# Editing a nanobody against a Nocardioides immunity protein

A tryptophan on a helix offers a broad aromatic surface at one side of this binding site, which also includes phenylalanines, acidic side chains and exposed loop backbone. The target is an Immunity protein 35 domain-containing protein from Nocardioides, possibly a single domain of it, and the binder is a nanobody. All structures and outcomes here are computed predictions, plausible but untested by experiment.

Target sequence: MAIGRHEARAAAEGELDRGIRTSLRQPVSIDDGATQETADVFVFFYDTVAFLETGEVKHALAGNGPVIVDRVTGACRVAGSGRPWTEQLP

Starting nanobody: QVQLVESGGGLVQAGGSLRLSCAASGITLYDYETGWYRQAPGKERELVAGIRAFTGRAYYADSVKGRFTISRDNAKNTVYLQMNSLKPEDTAVYYCAAGVGIRDGFDYWGQGTQVTVSS

Folding the sequences together gives this model.
């Protein structure tokens, strides 16, 4: 009925592959320690590998809203970055 | 009606420690880029440390790396700056700030708290 975190994470990786990874020259990784779950969705945050490893602000992405994955359907979308993700749920 | 209220400033001897707090109301800090800036007399305001919205990933100015630690307590809606191994050069007014853009500036600022490090 509901998908698990591993399946949801794989869906989020696919969304990154179709989206930001097609145009960005730097590697991007899901920040697994920051992943959120609600009753309805998984929320996956991501940033450049360089930022996640070094913490240097020059490597941090701007405009990188999280990938939201529906727990029932597995549908993915990328949330907007200019407002709280909690206000962008169905 | 957004308020950021700093506390914890004061006078301390070189080598000492202080912990600054920034309590927020009117916004939920989890959703915002937040950070600490400082301004010494005659100098431009400079970034000290920041925390990314949501993930809570911290970043620091080179001059404070290894000495200062920024943290966020989402339950208390509060951001902290633990300042260790303080130097006279750290003397400044410290400001808490919050906004939605990492490099576009911050929309909300506290009134500031004075930190004075004596030799």
């Amino acid at each position: 009925m509901a998908i698990g975190r591993h399946e949801a994470r794989a869906a989020a990786e696919g969304e990154l592959d179709r989206g930001i990874r097609t145009s960005l020259r730097q590697p991007v990784s899901i920040d697994d320690g920051a992943t959120q779950e609600t009753a309805d969705v998984f929320v996956f945050f991501y940033d450049t590998v360089a930022f996640l490893e070094t913490g240097e602000v020059k490597h941090a992405l701007a405009g990188n809203g999280p990938v939201i994955v529906d727990r029932v359907t597995g549908a993915c979308r990328v949330a907007g970055s200019g407002r709280p993700w909690t206000e962008q749920l169905p | 009606q957004v308020q950021l209220v700093e506390s914890g400033g004061g006078l301390v001897q070189a080598g000492g420690s202080l912990r600054l707090s920034c309590a927020a109301s009117g916004i939920t800090l989890y959703d915002y880029e937040t950070g600490w800036y400082r301004q010494a007399p005659g100098k431009e305001r400079e970034l000290v440390a920041g925390i990314r919205a949501f993930t809570g990933r911290a970043y620091y100015a080179d001059s404070v790396k290894g000495r200062f630690t920024i943290s966020r307590d989402n339950a208390k809606n509060t951001v902290y700056l633990q300042m260790n191994s303080l130097k006279p050069e750290d003397t400044a007014v410290y400001y808490c700030a919050a906004g939605v853009g990492i490099r576009d500036g911050f929309d909300y600022w506290g009134q500031g708290t004075q930190v004075t490090v004596s030799s």

Numbering runs sequentially along each chain and follows no antibody scheme. Every edit is made in the binder, and each step is compared with the running best, initially the starting nanobody.

## Step 1: Y30→Q and Y59→N

Problem: What happens when amides replace Y30 in CDR1 and Y59 in CDR2?

Solution: Predicted affinity falls sharply. Binder Y30 originally rests against target W85, and Y59 against target F51 and V57. The variant has no reliable pose. Lost aromatic packing is a plausible cause, though neither edit is isolated.

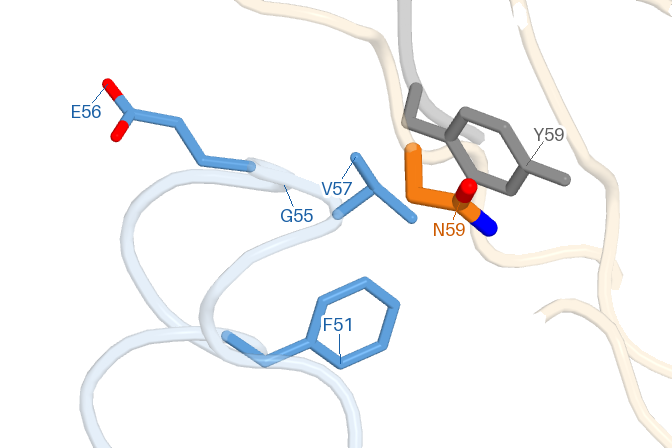
Y59→N, with the old side chain in gray, the new one in orange, and target F51, G55, E56 and V57 in blue. In every panel, a dashed line is a polar contact in that particular model; the text follows the consensus of the predictions, so the two can differ.

## Step 2: A58→L and Y59→H

Problem: How does the design fare with leucine and histidine side by side in CDR2?

Solution: It underperforms badly in silico and cannot be placed with confidence. Binder A58 only grazes target G55, and leucine adds bulk there. Histidine, smaller and more polar than tyrosine, may cover target F51 and V57 less well.

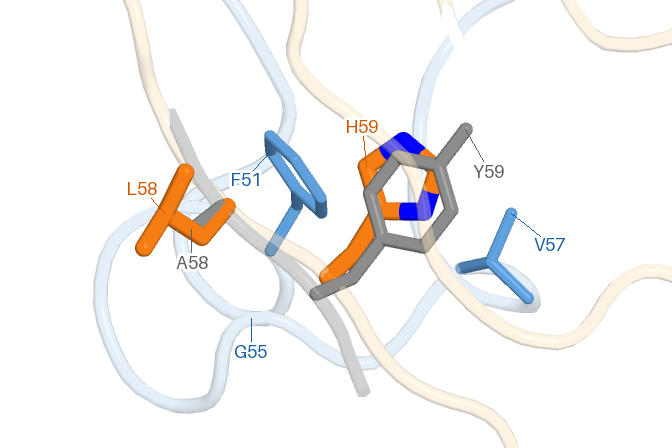
Y59→H and A58→L with target F51, G55 and V57.

## Step 3: F54→M and T55→I

Problem: What do methionine and isoleucine do at these CDR2 positions?

Solution: Predicted affinity drops steeply, and the pose becomes uncertain. Binder F54 lies against target F45, P84 and W85, while T55 meets target A34 and F45. Both replacements are hydrophobic, so greasiness alone seems insufficient here.

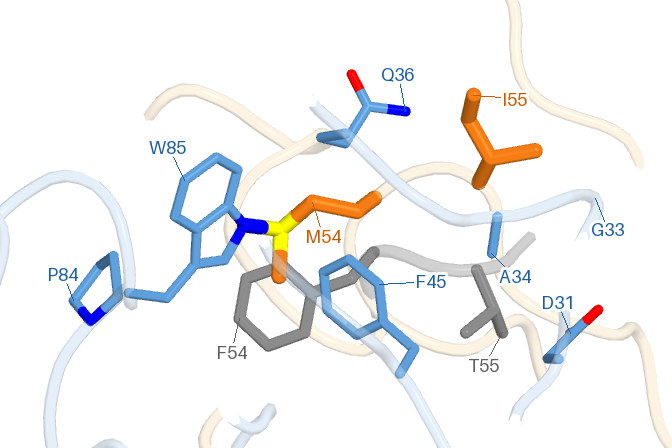
F54→M and T55→I with target D31, G33, A34, Q36, F45, P84 and W85.

## Step 4: F54→Y

Problem: What follows from adding a hydroxyl to this CDR2 ring?

Solution: Predicted affinity rises, and F54→Y enters the running best. The ring still meets target F45 and W85, gives up P84, and gains a hydrogen bond to the backbone of W85. That added polar anchor probably explains the improvement.

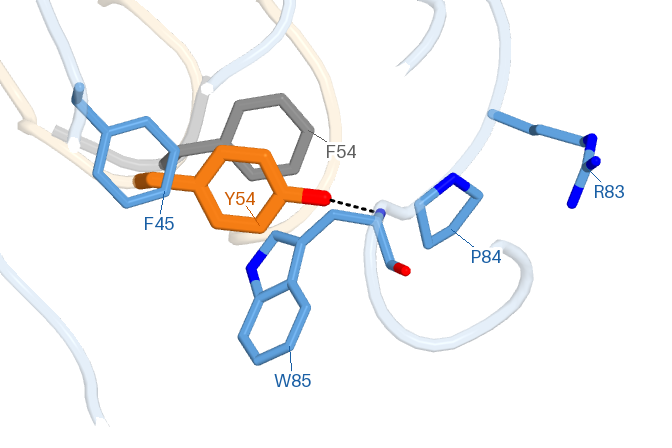
F54→Y with target F45, R83, P84 and W85.

## Step 5: R52→W and R57→Y

Problem: What if both CDR2 arginines become aromatic?

Solution: The variant underperforms by a wide margin in silico, with no dependable pose. Binder R52 forms a salt bridge with target D47, R57 forms one with target D31, and both lean on target F51. Aromatic rings could offer packing but supply no positive charge.

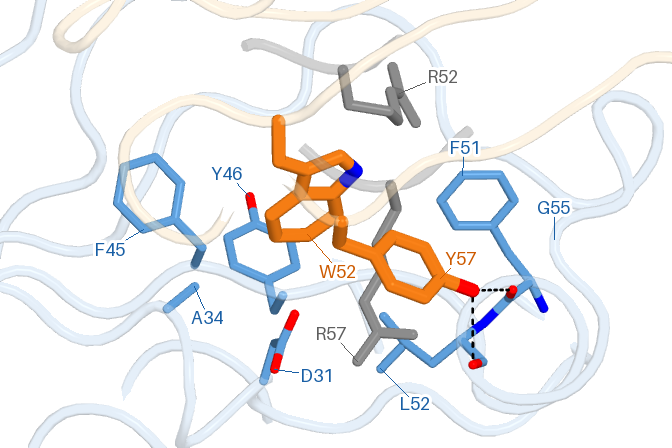
R52→W and R57→Y with target D31, A34, F45, Y46, F51, L52 and G55.

## Step 6: R57→I

Problem: How does isoleucine compare with arginine at CDR2 position 57?

Solution: Predicted affinity falls a long way, and no convincing pose emerges. Besides pairing with target D31, the arginine lies along target F51 and L52 and hydrogen-bonds to the L52 backbone. Isoleucine can imitate only the nonpolar part of that role.

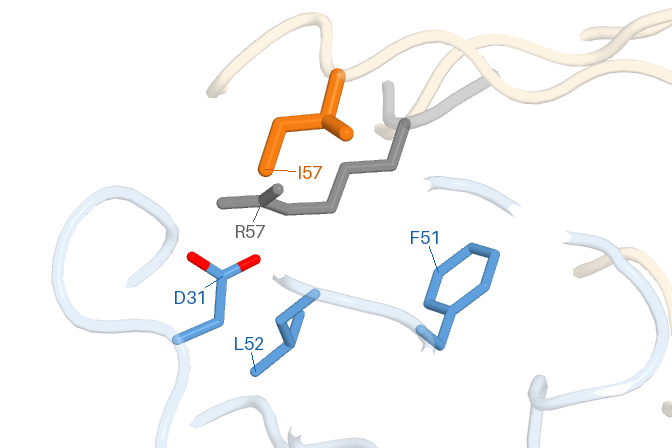
R57→I with target D31, F51 and L52.

## Step 7: Y54→N and V100→A

Problem: What results from smaller side chains at position 54 in CDR2 and 100 in CDR3?

Solution: The pair outperforms the running best in silico, and both edits carry forward. Binder N54 keeps target F45 but loses W85, and A100 only brushes target G82, where valine sat snugly. Elsewhere, binder R103 gains packing against target K58 and L61, and binder D104 against target A62. CDR3 may be settling more favorably, but neither edit can take sole credit.

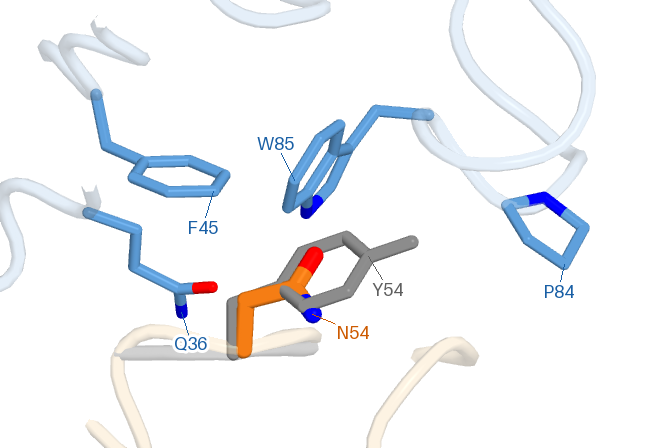
Y54→N with target Q36, F45, P84 and W85.

## Step 8: R52→S

Problem: What is the effect of serine at CDR2 position 52?

Solution: A large fall in predicted affinity follows, leaving the pose unresolved. Serine is uncharged and probably too short to replace the arginine's salt bridge to target D47, its packing against F51 or its hydrogen bond to the L61 backbone.

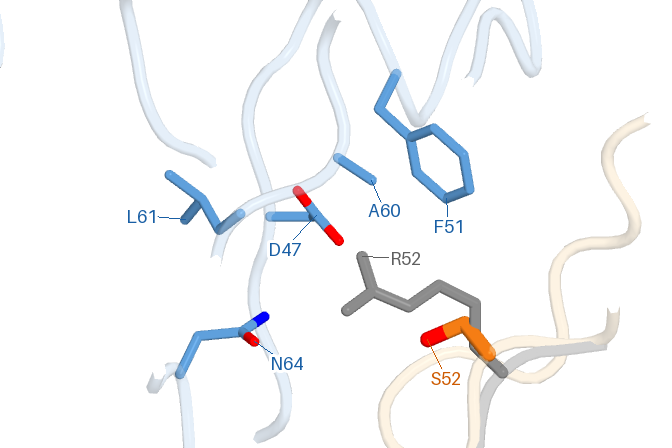
R52→S, laid onto the earlier design's pose, with target D47, F51, A60, L61 and N64.

## Step 9: R57→K and D104→F

Problem: How does lysine in CDR2 combine with phenylalanine in CDR3?

Solution: The combination underperforms heavily in silico and lacks a trustworthy pose. Lysine keeps the charge that faces target D31 but has no flat guanidinium group. Binder D104 touches target A62 and hydrogen-bonds to the G63 backbone, a bond that a phenyl ring cannot make. Either loss could matter.

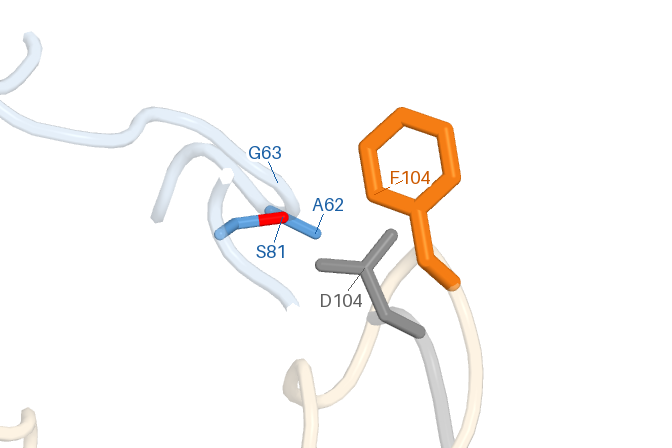
D104→F with target A62, G63 and S81.

## Step 10: Y30→T

Problem: What does threonine do at CDR1 position 30?

Solution: Predicted affinity falls sharply. In the running best, binder Y30 only skims target Q36. Threonine makes no lasting contact, and binder R103 loses its packing against target L61. These small changes do not explain so large a fall.

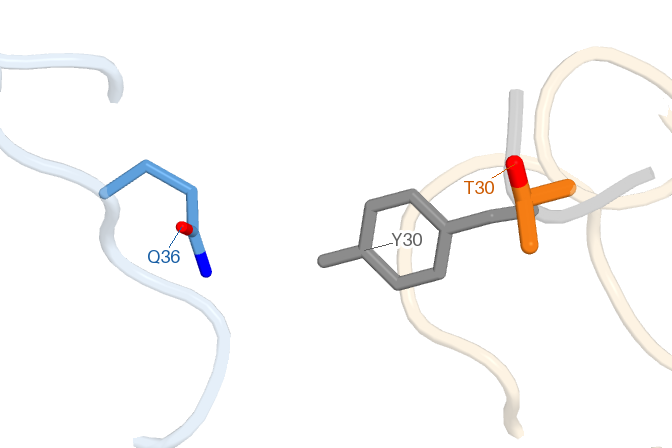
Y30→T with target Q36.

## Step 11: Y32→D and R57→K

Problem: What if the CDR2 lysine comes with an aspartate in CDR1?

Solution: In silico, the variant greatly underperforms. Binder K57 still lies against target F51 and L52, but the salt bridge to target D31 and the bond to the L52 backbone disappear. Binder D32 loses the tyrosine's faint contact with target G82 and P84, and R103 lets go of target K58 and L61. Charge alone may not suffice at position 57, although the aspartate could share the blame.

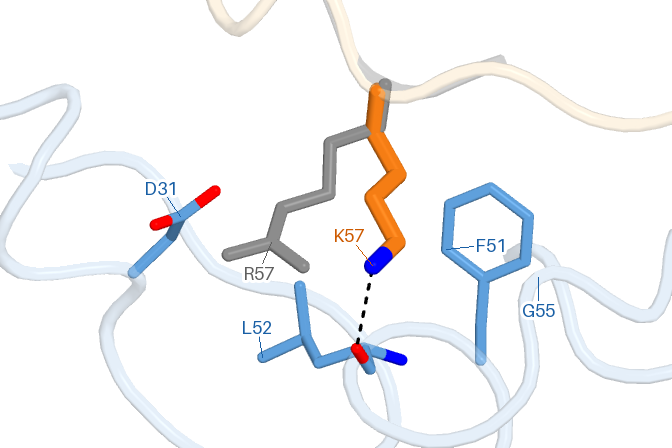
R57→K with target D31, F51, L52 and G55.

## Step 12: N54→F and T55→N

Problem: What happens when phenylalanine returns to CDR2 beside a new asparagine?

Solution: Predicted affinity plunges, and the binder has no well-defined placement. Phenylalanine at 54 is compatible with the starting pose, so suspicion leans toward T55→N, which removes a branched side chain from target A34 and F45. The paired edits leave this unproven.

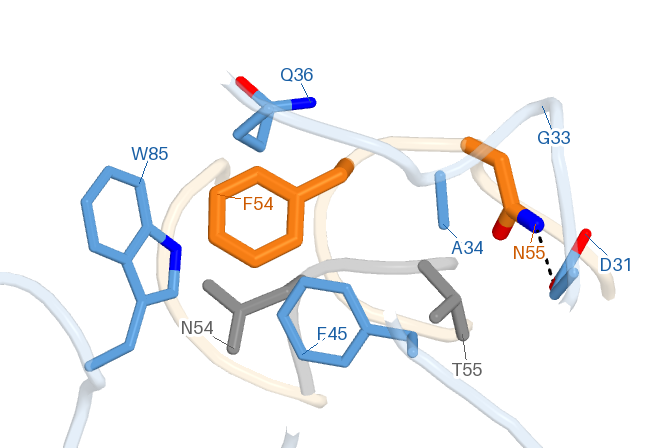
N54→F and T55→N with target D31, G33, A34, Q36, F45 and W85.

## Step 13: D31→W and T55→F

Problem: How do large rings fare at binder positions 31 in CDR1 and 55 in CDR2?

Solution: They underperform severely in silico. Binder W31 extends its reach from target P84 to W85 and T86, while F55 keeps target A34 but trades F45 for Q36. Binder R103 gains packing against target A60 but loses its hold on V57 and K58. The added bulk may disturb the fit elsewhere.

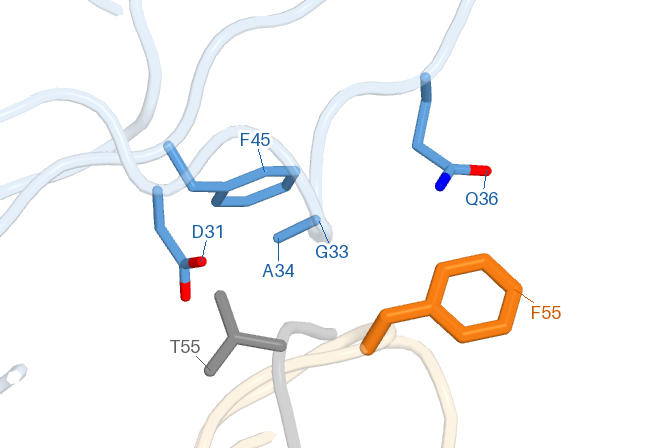
T55→F with target D31, G33, A34, Q36 and F45.

## Step 14: R52→Q and T55→W

Problem: What comes of placing glutamine and tryptophan in CDR2?

Solution: Predicted affinity falls far below that of the running best, with no credible pose. Glutamine cannot form the salt bridge to target D47, and tryptophan may crowd the spot by target A34 and F45 that threonine occupies.

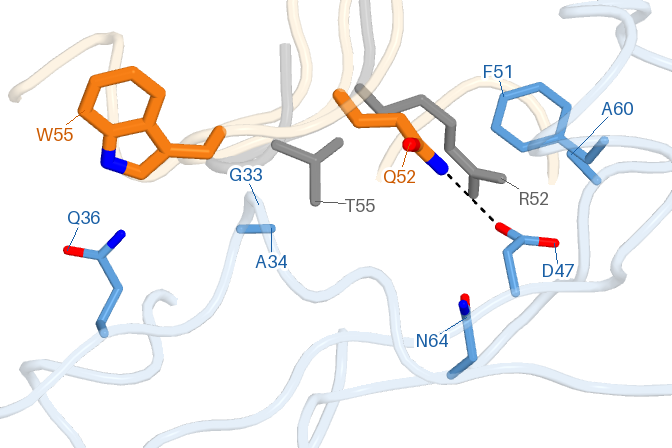
R52→Q and T55→W with target G33, A34, Q36, D47, F51, A60 and N64.

## Step 15: Y59→M

Problem: How does flexible methionine compare with tyrosine at CDR2 position 59?

Solution: It underperforms in silico. Methionine keeps target F51 and V57 and adds A60, while binder Y60 gains backbone hydrogen bonds to target G55 and V57. However, binder I102 loses target V57, and R103 loses target K58. The cost to CDR3 seems to outweigh the local gains.

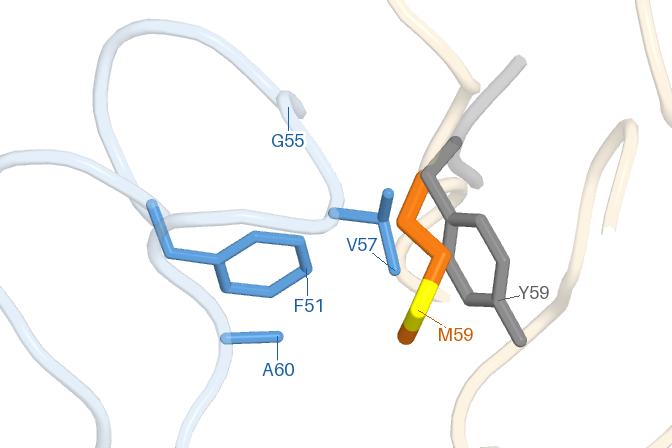
Y59→M with target F51, G55, V57 and A60.

## Step 16: Y30→N

Problem: What does asparagine do at CDR1 position 30?

Solution: Predicted affinity holds about level, and the running best keeps Y30. As with threonine, the light touch on target Q36 vanishes and binder R103 loses target L61. The contacts do not explain why the two replacements fare so differently.

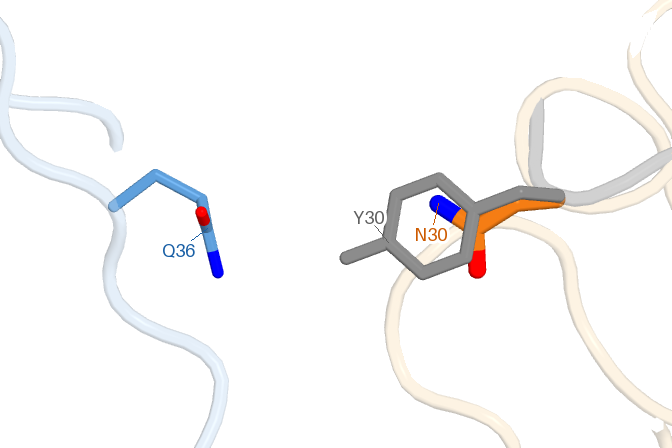
Y30→N with target Q36.

## Step 17: Y32→F and N54→Y

Problem: What if a CDR1 ring loses its hydroxyl while tyrosine returns to CDR2?

Solution: Predicted affinity rises, and both edits join the running best. Binder Y54 keeps target F45 and recovers both the packing against W85 and the hydrogen bond to its backbone. Binder F32, like the tyrosine before it, only grazes target G82 and P84. The contacts point toward Y54, but the edits are not separated here.

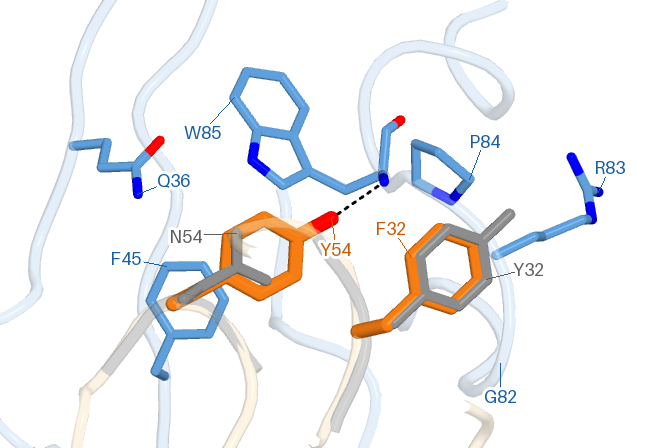
N54→Y and Y32→F with target Q36, F45, G82, R83, P84 and W85.

## Step 18: A100→S and R103→M

Problem: How does the design respond to serine and methionine in CDR3?

Solution: It underperforms in silico, and neither edit is kept. Binder S100 remains at the fringe of target G82. Binder R103 by now rests against target A60 and A62, and methionine retains only A62. Binder D104 loses its packing there, although R52 gains a hydrogen bond to target N64. Looser CDR3 packing is a plausible cause.

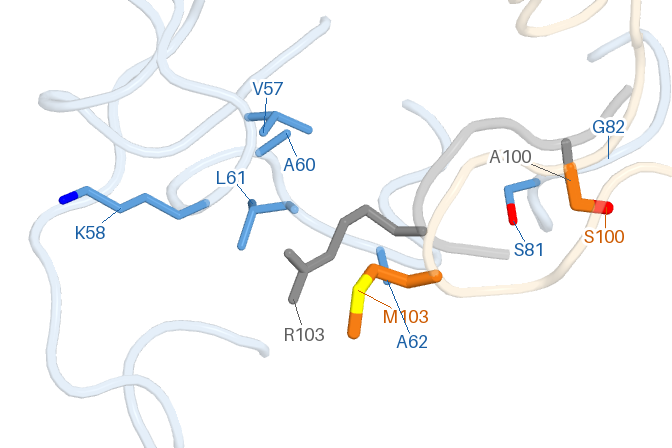
R103→M and A100→S with target V57, K58, A60, L61, A62, S81 and G82.

## The resulting design

The overall best is the design from step 17, which differs from the start by Y32→F, F54→Y and V100→A. It far outperforms the starting nanobody in silico, and its interface is predicted with moderate confidence.

Final sequence: QVQLVESGGGLVQAGGSLRLSCAASGITLYDFETGWYRQAPGKERELVAGIRAYTGRAYYADSVKGRFTISRDNAKNTVYLQMNSLKPEDTAVYYCAAGAGIRDGFDYWGQGTQVTVSS

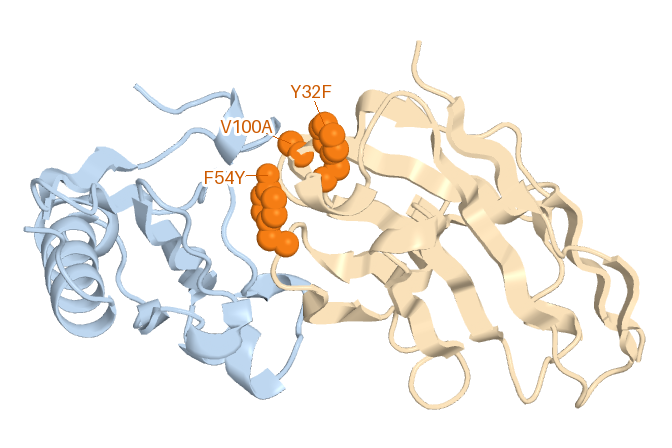
The whole final complex, with the target in pale blue, the binder in pale orange, and side chains that differ from the start as orange spheres.

## What this target wants from a binder

The predictions favor an interface carried by CDR2. Arginines at binder positions 52 and 57 pair with target D47 and D31, lie against target F51 and bond to nearby backbone. Tyrosine at 59 covers target F51 and V57, and a compact threonine at 55 fits against target A34 and F45. At 54, tyrosine is favored over phenylalanine, probably because it bonds to the backbone of target W85, although asparagine also serves alongside A100.

In CDR3, the favored design has alanine at 100, with I102, R103 and D104 lying along the target's stretch from V57 to G63.

The predictions argue against replacing either CDR2 arginine or Y59. Lysine at 57 and bulky groups at 55 also look unfavorable, though they appear only in paired edits. Binder position 30 tolerates asparagine but not threonine, for unclear reasons. New local contacts deserve caution whenever they come with losses along CDR3.